# Mutating a minibinder against a CheW-like domain-containing protein from Sphingomonas

Target sequence: MTVLTIIADGLDDAAIAAVLRDRQRRVAQAGDTAAHPTETLLAFDLGGIAHALPIGDVRAVAALPPVSRVPQTPGALLGLVAWRGAVVNLFAPAAALGREATAAGAMIVLRHDKPRIALAVDRLLGVVTAGVDPAPPTLTRLVDTGGGDRLTRIDPAQLIDHLLPKRLQEG

Starting binder sequence: SLEVNVFVKGNKVHFLFFDDGELVLVIEAEKEGDFSDEELEEAEKEAKKLAEKYLEKRKKKKQ

The two are predicted to dock like this:
Amino acid sequence: MTVLTIIADGLDDAAIAAVLRDRQRRVAQAGDTAAHPTETLLAFDLGGIAHALPIGDVRAVAALPPVSRVPQTPGALLGLVAWRGAVVNLFAPAAALGREATAAGAMIVLRHDKPRIALAVDRLLGVVTAGVDPAPPTLTRLVDTGGGDRLTRIDPAQLIDHLLPKRLQEG
Amino acid sequence: SLEVNVFVKGNKVHFLFFDDGELVLVIEAEKEGDFSDEELEEAEKEAKKLAEKYLEKRKKKKQ
Repeated sequence: MTVLTIIADGLDDAAIAAVLRDRQRRVAQAGDTAAHPTETLLAFDLGGIAHALPIGDVRAVAALPPVSRVPQTPGALLGLVAWRGAVVNLFAPAAALGREATAAGAMIVLRHDKPRIALAVDRLLGVVTAGVDPAPPTLTRLVDTGGGDRLTRIDPAQLIDHLLPKRLQEG
Repeated sequence: SLEVNVFVKGNKVHFLFFDDGELVLVIEAEKEGDFSDEELEEAEKEAKKLAEKYLEKRKKKKQ
């Protein structure tokens, strides 16, 4: 028997909270133990190593479009891409994360808007669920997912801070 | 229009639904044992029905 569950609603945070609350009620009824909070992550490959970002920070995914290179850009900026009528800054996060640069095949558009940001990744791997760690987030952290697999969780805020140049015109 | 990307891993399948390119919903299908090709097709049909009903209901609530 196949069970279908809504595990993320990108446009409605209340629906995501309702799914999490429903999981807690089922566990309480079954075992009298508070459920461990979980989060849904988008998994992707960078340099042959599995990484993941919280699904709530993902606006879109797409095949990597043509890149308009910008000369003399600092850091990990690859250039500009067009995405559904908008210009988005495309970054190569592999080097910032200490991974080998490879040929990117996909991009992840983040929900960050000032500036608009996309990440060039080797390929998408799918969706995983992992337990939420109560410790303060770090740029990367190994997390266990279902089925005994581990991957590198990335904190989006810290990644963005690493990727964006400090104010270049701040004298 | 509603597009879908499908990711299969063992006994779980994830359907990522996009509206005008933006991610709007993720549905997980889970069973005992791995999905056959026929089971994947059936699960996708059921996931699309659930997604359409859920998103339609959400639109009516917002209006």

All structures and outcomes here are computed rather than measured, so read every effect on binding as a prediction.

## Round 1: Leu25→His

The Leu25→His variant is predicted to be a far worse binder than the starting design. Leu25, on the binder's third strand, rests against target Ile6 and Asp9. With histidine there, the binder cannot be reliably placed on the target. A polar ring probably fits poorly beside Ile6, though there are no new contacts to check that against.

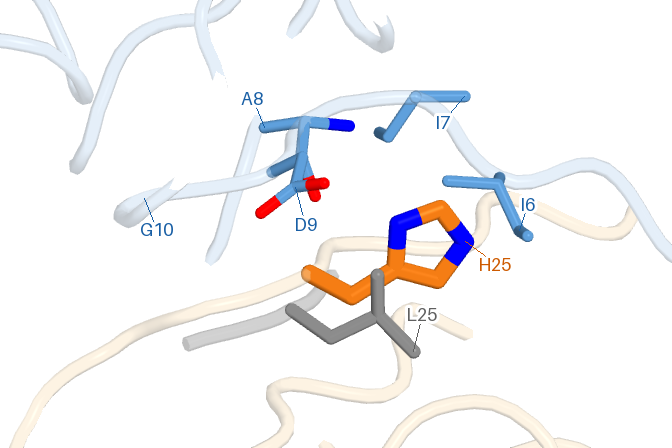
Leu25→His overlaid on the earlier pose near target Ile6 through Gly10, with the old side chain gray, the new one orange and target residues blue. Only one of the repeated predictions is pictured each time, with dashes for its possible hydrogen bonds; the discussion ignores those that don't recur across predictions.

## Round 2: Ala29→Leu/Ala47→Gln/Arg58→Ile

In the Ala29→Leu/Ala47→Gln/Arg58→Ile variant, the binder's predicted hold on the target is weaker. Arg58, on the binder's helix, forms a salt bridge with target Asp9 and lies against Leu11 and Asp12. Isoleucine has no charge and only grazes target Asp12 and Ala15. Also on the helix, Gln47 gains a hydrogen bond to target Arg23, while Leu29 on the third strand finds no lasting contact.

The binder shifts, losing the backbone hydrogen bonds from its Val24 and Val26 to target Gly10 and Ala8. Removing a positive charge beside two aspartates is a plausible cause, but the three mutations cannot be separated.

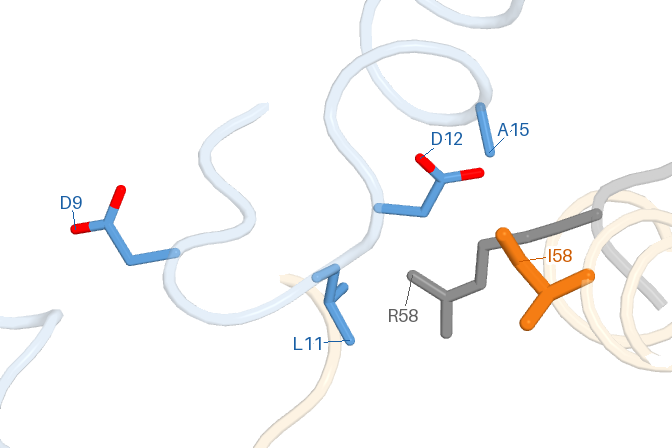
Arg58→Ile with target Asp9, Leu11, Asp12 and Ala15.

## Round 3: His14→Val

Following His14→Val, the modeled complex is much less stable than with the starting design. His14, on the binder's second strand, both leans on target Val127 and hydrogen-bonds to its backbone. The valine variant has no dependable docking position, perhaps because its side chain is shorter and cannot make that bond.

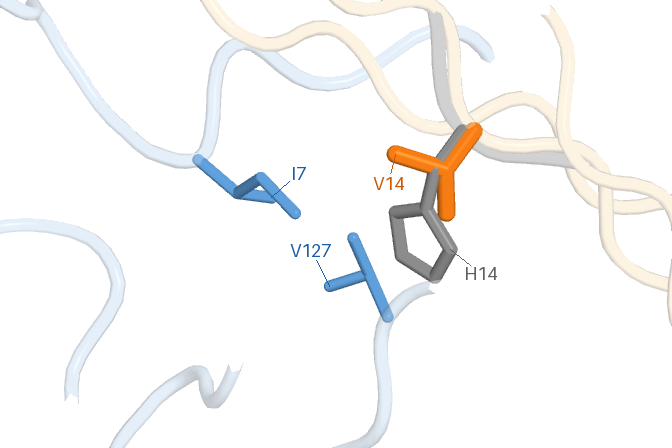
His14→Val with target Ile7 and Val127.

## Round 4: His14→Ala

His14→Ala is predicted to strongly disfavor binding. A methyl group offers target Val127 neither the ring's packing surface nor its hydrogen bond, and no convincing complex emerges. Either loss could be responsible.

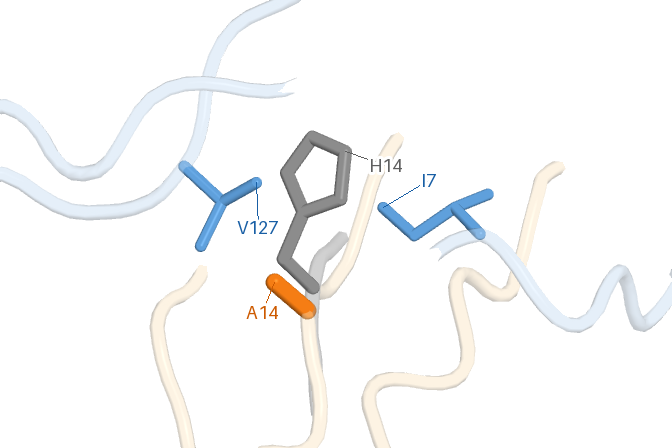
His14→Ala with target Ile7 and Val127.

## Round 5: His14→Met

In the His14→Met variant, predicted recognition of the target is far poorer. Methionine should be long enough to reach target Val127, yet the binder again finds no reliable placement. Taken with valine and alanine, this suggests that hydrophobic bulk cannot replace histidine's hydrogen bond or flat shape.

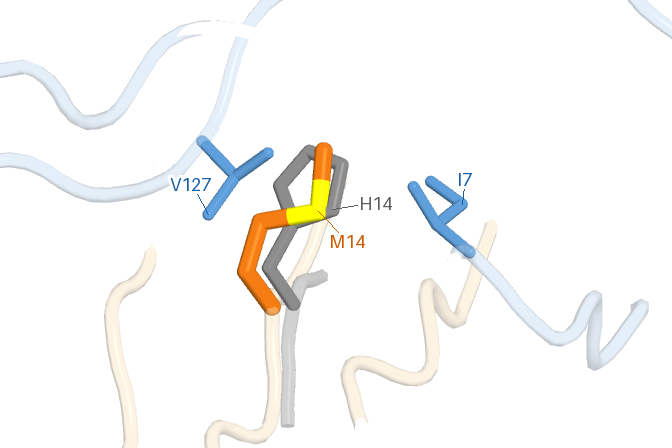
His14→Met with target Ile7 and Val127.

## Round 6: Val26→Ala

The outcome of Val26→Ala is a large predicted loss of binding, leaving the starting design as the best so far. Val26, on the binder's third strand, pairs backbone to backbone with target Ile7 and Ala8 and nestles against both, as well as Val127.

Alanine could in principle keep the backbone bonds, but the variant yields no trustworthy complex. The branched side chain probably supports the strand pairing by filling the space between two stretches of the target.

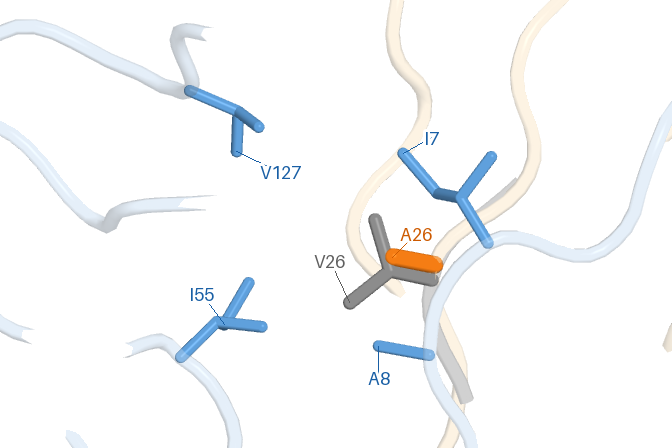
Val26→Ala with target Ile7, Ala8, Ile55 and Val127.

## Round 7: Asn5→Glu/Glu38→Lys/Leu40→Val

The Asn5→Glu/Glu38→Lys/Leu40→Val variant is predicted to be a better binder than the starting design, and all three mutations carry forward. Asn5, on the binder's first strand, only brushes target Val61, and Glu5 has no persistent partner on the target. Helix positions 38 and 40 make no steady contact before or after.

The contacts do not explain the gain. An effect on the binder's own fold or charge distribution is possible, but no single mutation can take the credit.

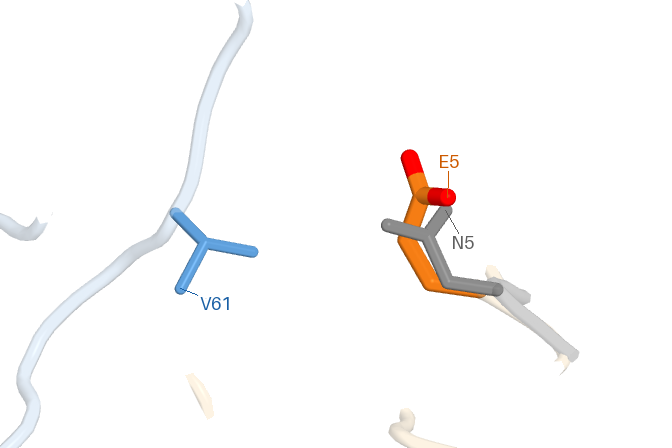
Asn5→Glu with target Val61.

## Round 8: Phe7→His

With Phe7→His, the binder's computed hold is much weaker than that of the best design so far. Phe7, on the first strand, lies across target Leu124, Leu125 and Gly126, whereas histidine keeps only Gly126. Binder Phe18 and Leu23 also lose their respective contacts with target Ala60 and Val58. The smaller, more polar ring seems a poor cover for the two leucines.

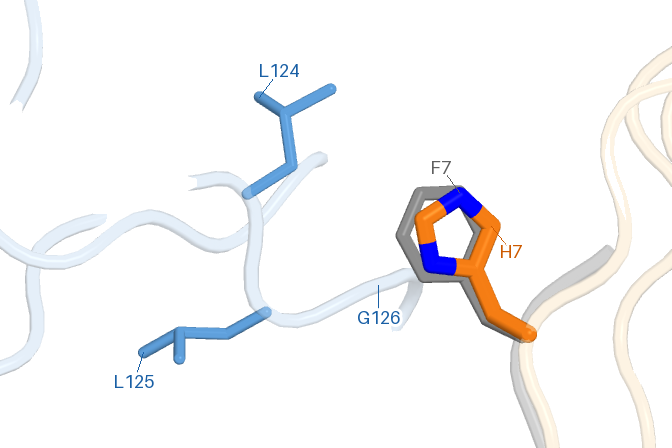
Phe7→His with target Leu124, Leu125 and Gly126.

## Round 9: Val8→Ala

Following Val8→Ala, the complex is predicted to be more stable, and the mutation joins the best design so far. Neither residue at this first-strand position makes steady contact with the target. The new contact appears elsewhere, between binder Val24 and target Asp12. The benefit is presumably indirect, with the smaller side chain letting the binder's sheet settle a little differently.

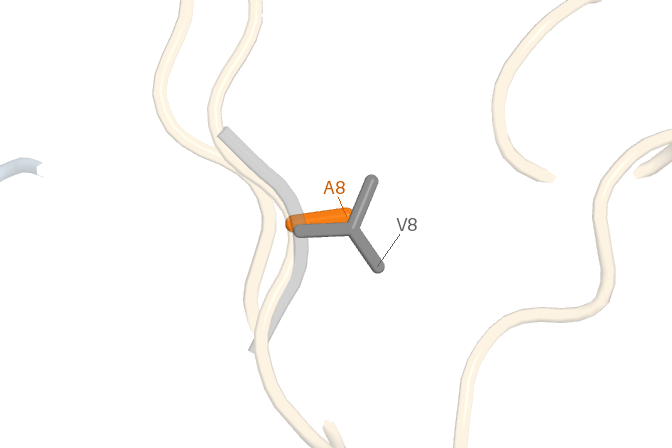
Val8→Ala, with no target residue near enough to be drawn.

## Round 10: His14→Leu/Ile27→His/Leu50→Val

Together, His14→Leu/Ile27→His/Leu50→Val strongly disfavor binding in the prediction. Beforehand, binder His14 hydrogen-bonds to target Val127, third-strand Ile27 sits against target Leu4 and Ile6, and Leu50 on the helix lightly touches the same pair. Afterward, the binder has no credible placement.

Replacing His14 might be enough, given the earlier rounds. A polar ring beside Leu4 and Ile6 could add to the damage, but the individual shares are unknown.

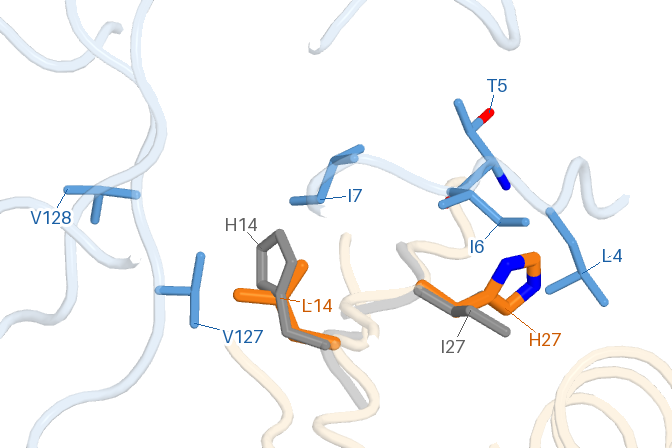
Ile27→His and His14→Leu overlaid on the earlier pose, with target Leu4 through Ile7, Val127 and Val128.

## Round 11: Glu30→Leu

In the Glu30→Leu variant, predicted recognition is poorer than for the best design so far. This third-strand position keeps its backbone hydrogen bond to target Val3, while binder Val24 loses its contact with target Asp12. The local contacts give no explanation, although glutamate may simply suit a partly exposed site better than leucine does.

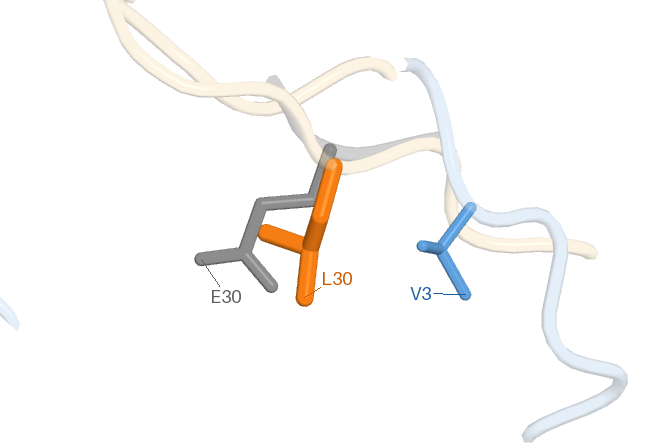
Glu30→Leu with target Val3.

## Round 12: Glu28→Phe

Glu28→Phe results in a large loss of predicted binding. On the binder's third strand, both residues pair with the backbone of target Thr5 and touch Ile7. The contact between binder Val24 and target Asp12 disappears again, but that hardly accounts for so large a drop. The ring's bulk or the missing charge may matter in a way the contacts do not show.

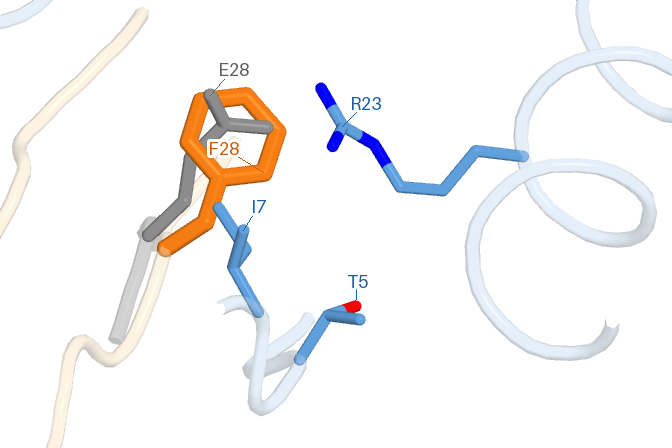
Glu28→Phe with target Thr5, Ile7 and Arg23.

## Round 13: Phe7→Tyr

The Phe7→Tyr variant is expected to be a worse binder than the best design so far. Tyrosine still covers target Leu124, Leu125 and Gly126. Elsewhere, binder Glu22 loses a salt bridge to target Arg111, and binder Leu23 and Val24 lose touch with target Leu11 and Asp12.

Making room for the hydroxyl may nudge the whole binder. The penalty is milder than with histidine, consistent with a site that prefers a ring both large and nonpolar.

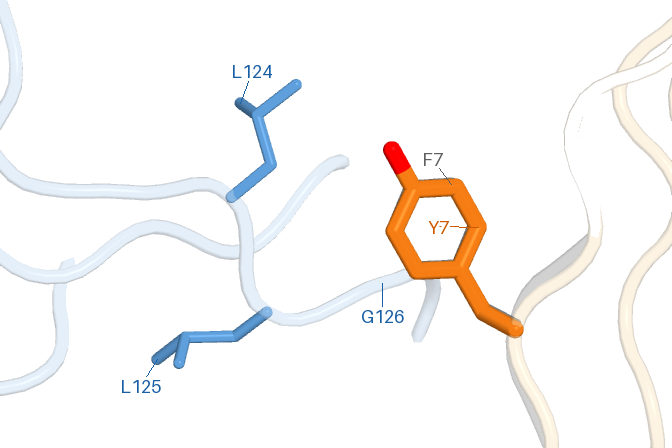
Phe7→Tyr with target Leu124, Leu125 and Gly126.

## Round 14: Val26→Phe/Ile27→Val/Tyr54→Phe

In the Val26→Phe/Ile27→Val/Tyr54→Phe variant, the modeled hold on the target is far weaker, and no reliable bound arrangement is found. Phe26 puts a large ring where valine fits against target Ile7 and Ala8. Val27 shortens the side chain facing target Leu4 and Ile6. On the helix, Phe54 lacks the hydroxyl with which tyrosine can hydrogen-bond to target Asp9. Crowding at binder position 26 is a reasonable suspect, but this round does not isolate it.

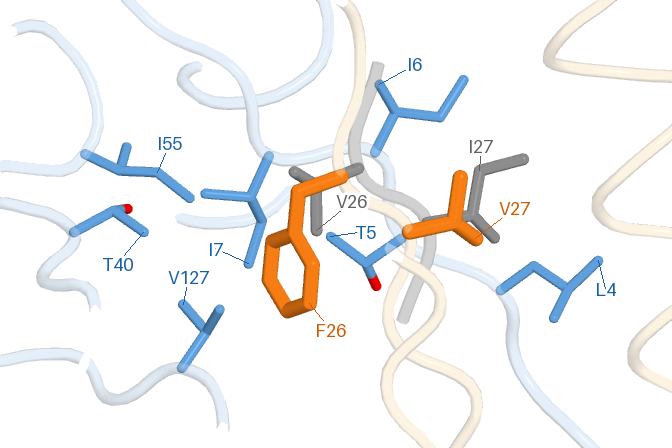
Val26→Phe and Ile27→Val with target Leu4 through Ile7, Thr40, Ile55 and Val127.

## Round 15: Leu25→Ala

Following Leu25→Ala, the predicted complex is about as stable as with the best design so far, and the mutation is not kept. Alanine gives up leucine's packing against target Ile6 and Asp9, only skimming Ala8, Asp9 and Leu11. In exchange, binder Val24 gains backbone hydrogen bonds to target Gly10 and Leu11, and binder Val26 reaches target Ile55.

These changes may offset each other. They also suggest that the trouble in round 1 comes from adding histidine more than from removing leucine, although the rest of the binder now differs.

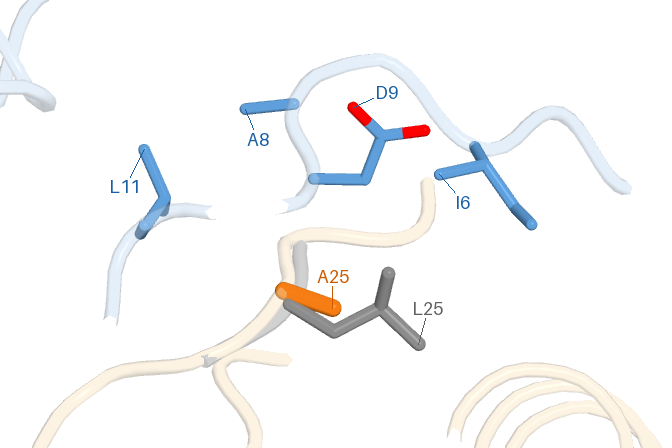
Leu25→Ala with target Ile6, Ala8, Asp9 and Leu11.

## Round 16: Tyr54→Ala

Tyr54→Ala, on the binder's helix, is predicted to favor binding and is kept. Tyrosine presses against target Ile6 and Asp9 and hydrogen-bonds to the latter, while alanine scarcely reaches Ile6. Binder Leu25 also loses its contacts with both.

As in round 15, though, binder Val24 gains backbone hydrogen bonds to target Gly10 and Leu11, and binder Val26 meets target Ile55. Less bulk near Asp9 may let the adjoining target loop pair more closely with the binder's strand, outweighing the lost side-chain contacts.

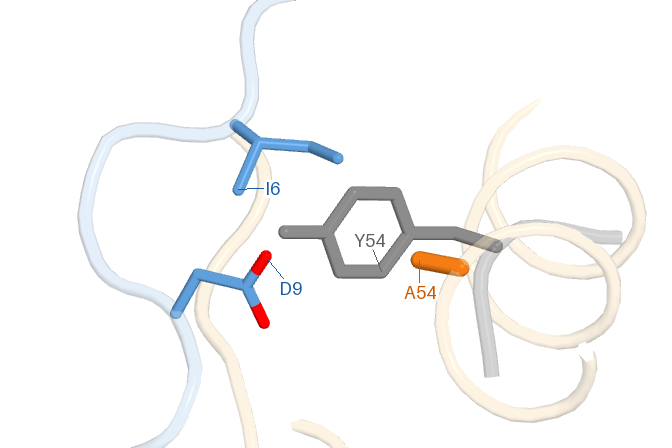
Tyr54→Ala with target Ile6 and Asp9.

## The final design and what this target wants

The best design overall carries Asn5→Glu/Val8→Ala/Glu38→Lys/Leu40→Val/Tyr54→Ala. It is predicted to bind far better than the starting design, with a confidently modeled interface.

Final binder sequence: SLEVEVFAKGNKVHFLFFDDGELVLVIEAEKEGDFSDKEVEEAEKEAKKLAEKALEKRKKKKQ

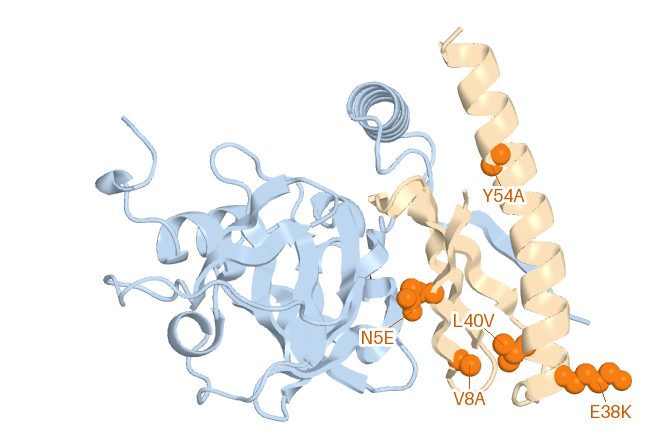
The final complex, with the target pale blue, the binder pale orange and side chains that differ from the start as orange spheres.

The predictions favor a binder whose strand pairs with the target's N-terminal segment. Binder Val24, Val26, Glu28 and Glu30 supply backbone hydrogen bonds along the stretch from target Val3 to Leu11, and binder Leu23 pairs with target Arg59. Side chains matter here too: the favored pattern is a medium, branched hydrophobic residue at binder position 26 and glutamate over the hydrophobic replacements tried at 28 and 30, with Ile27 covering target Leu4 and Ile6.

Along target Leu124 to Val127, the predictions favor a nonpolar aromatic ring at binder position 7 and a hydrogen-bonding histidine at 14. Salt bridges surround this core, from binder Lys9 to target Asp149, Asp20 to Arg84, Glu22 to Arg59 and Arg111, Arg58 to Asp12, and Lys62 to Asp13, though none is tested alone.

On the binder, the predictions argue against replacing His14, making Phe7 more polar, shrinking Val26 or putting histidine at 25. They favor alanine at 8 and 54, where a small side chain appears to help the neighboring interface fit.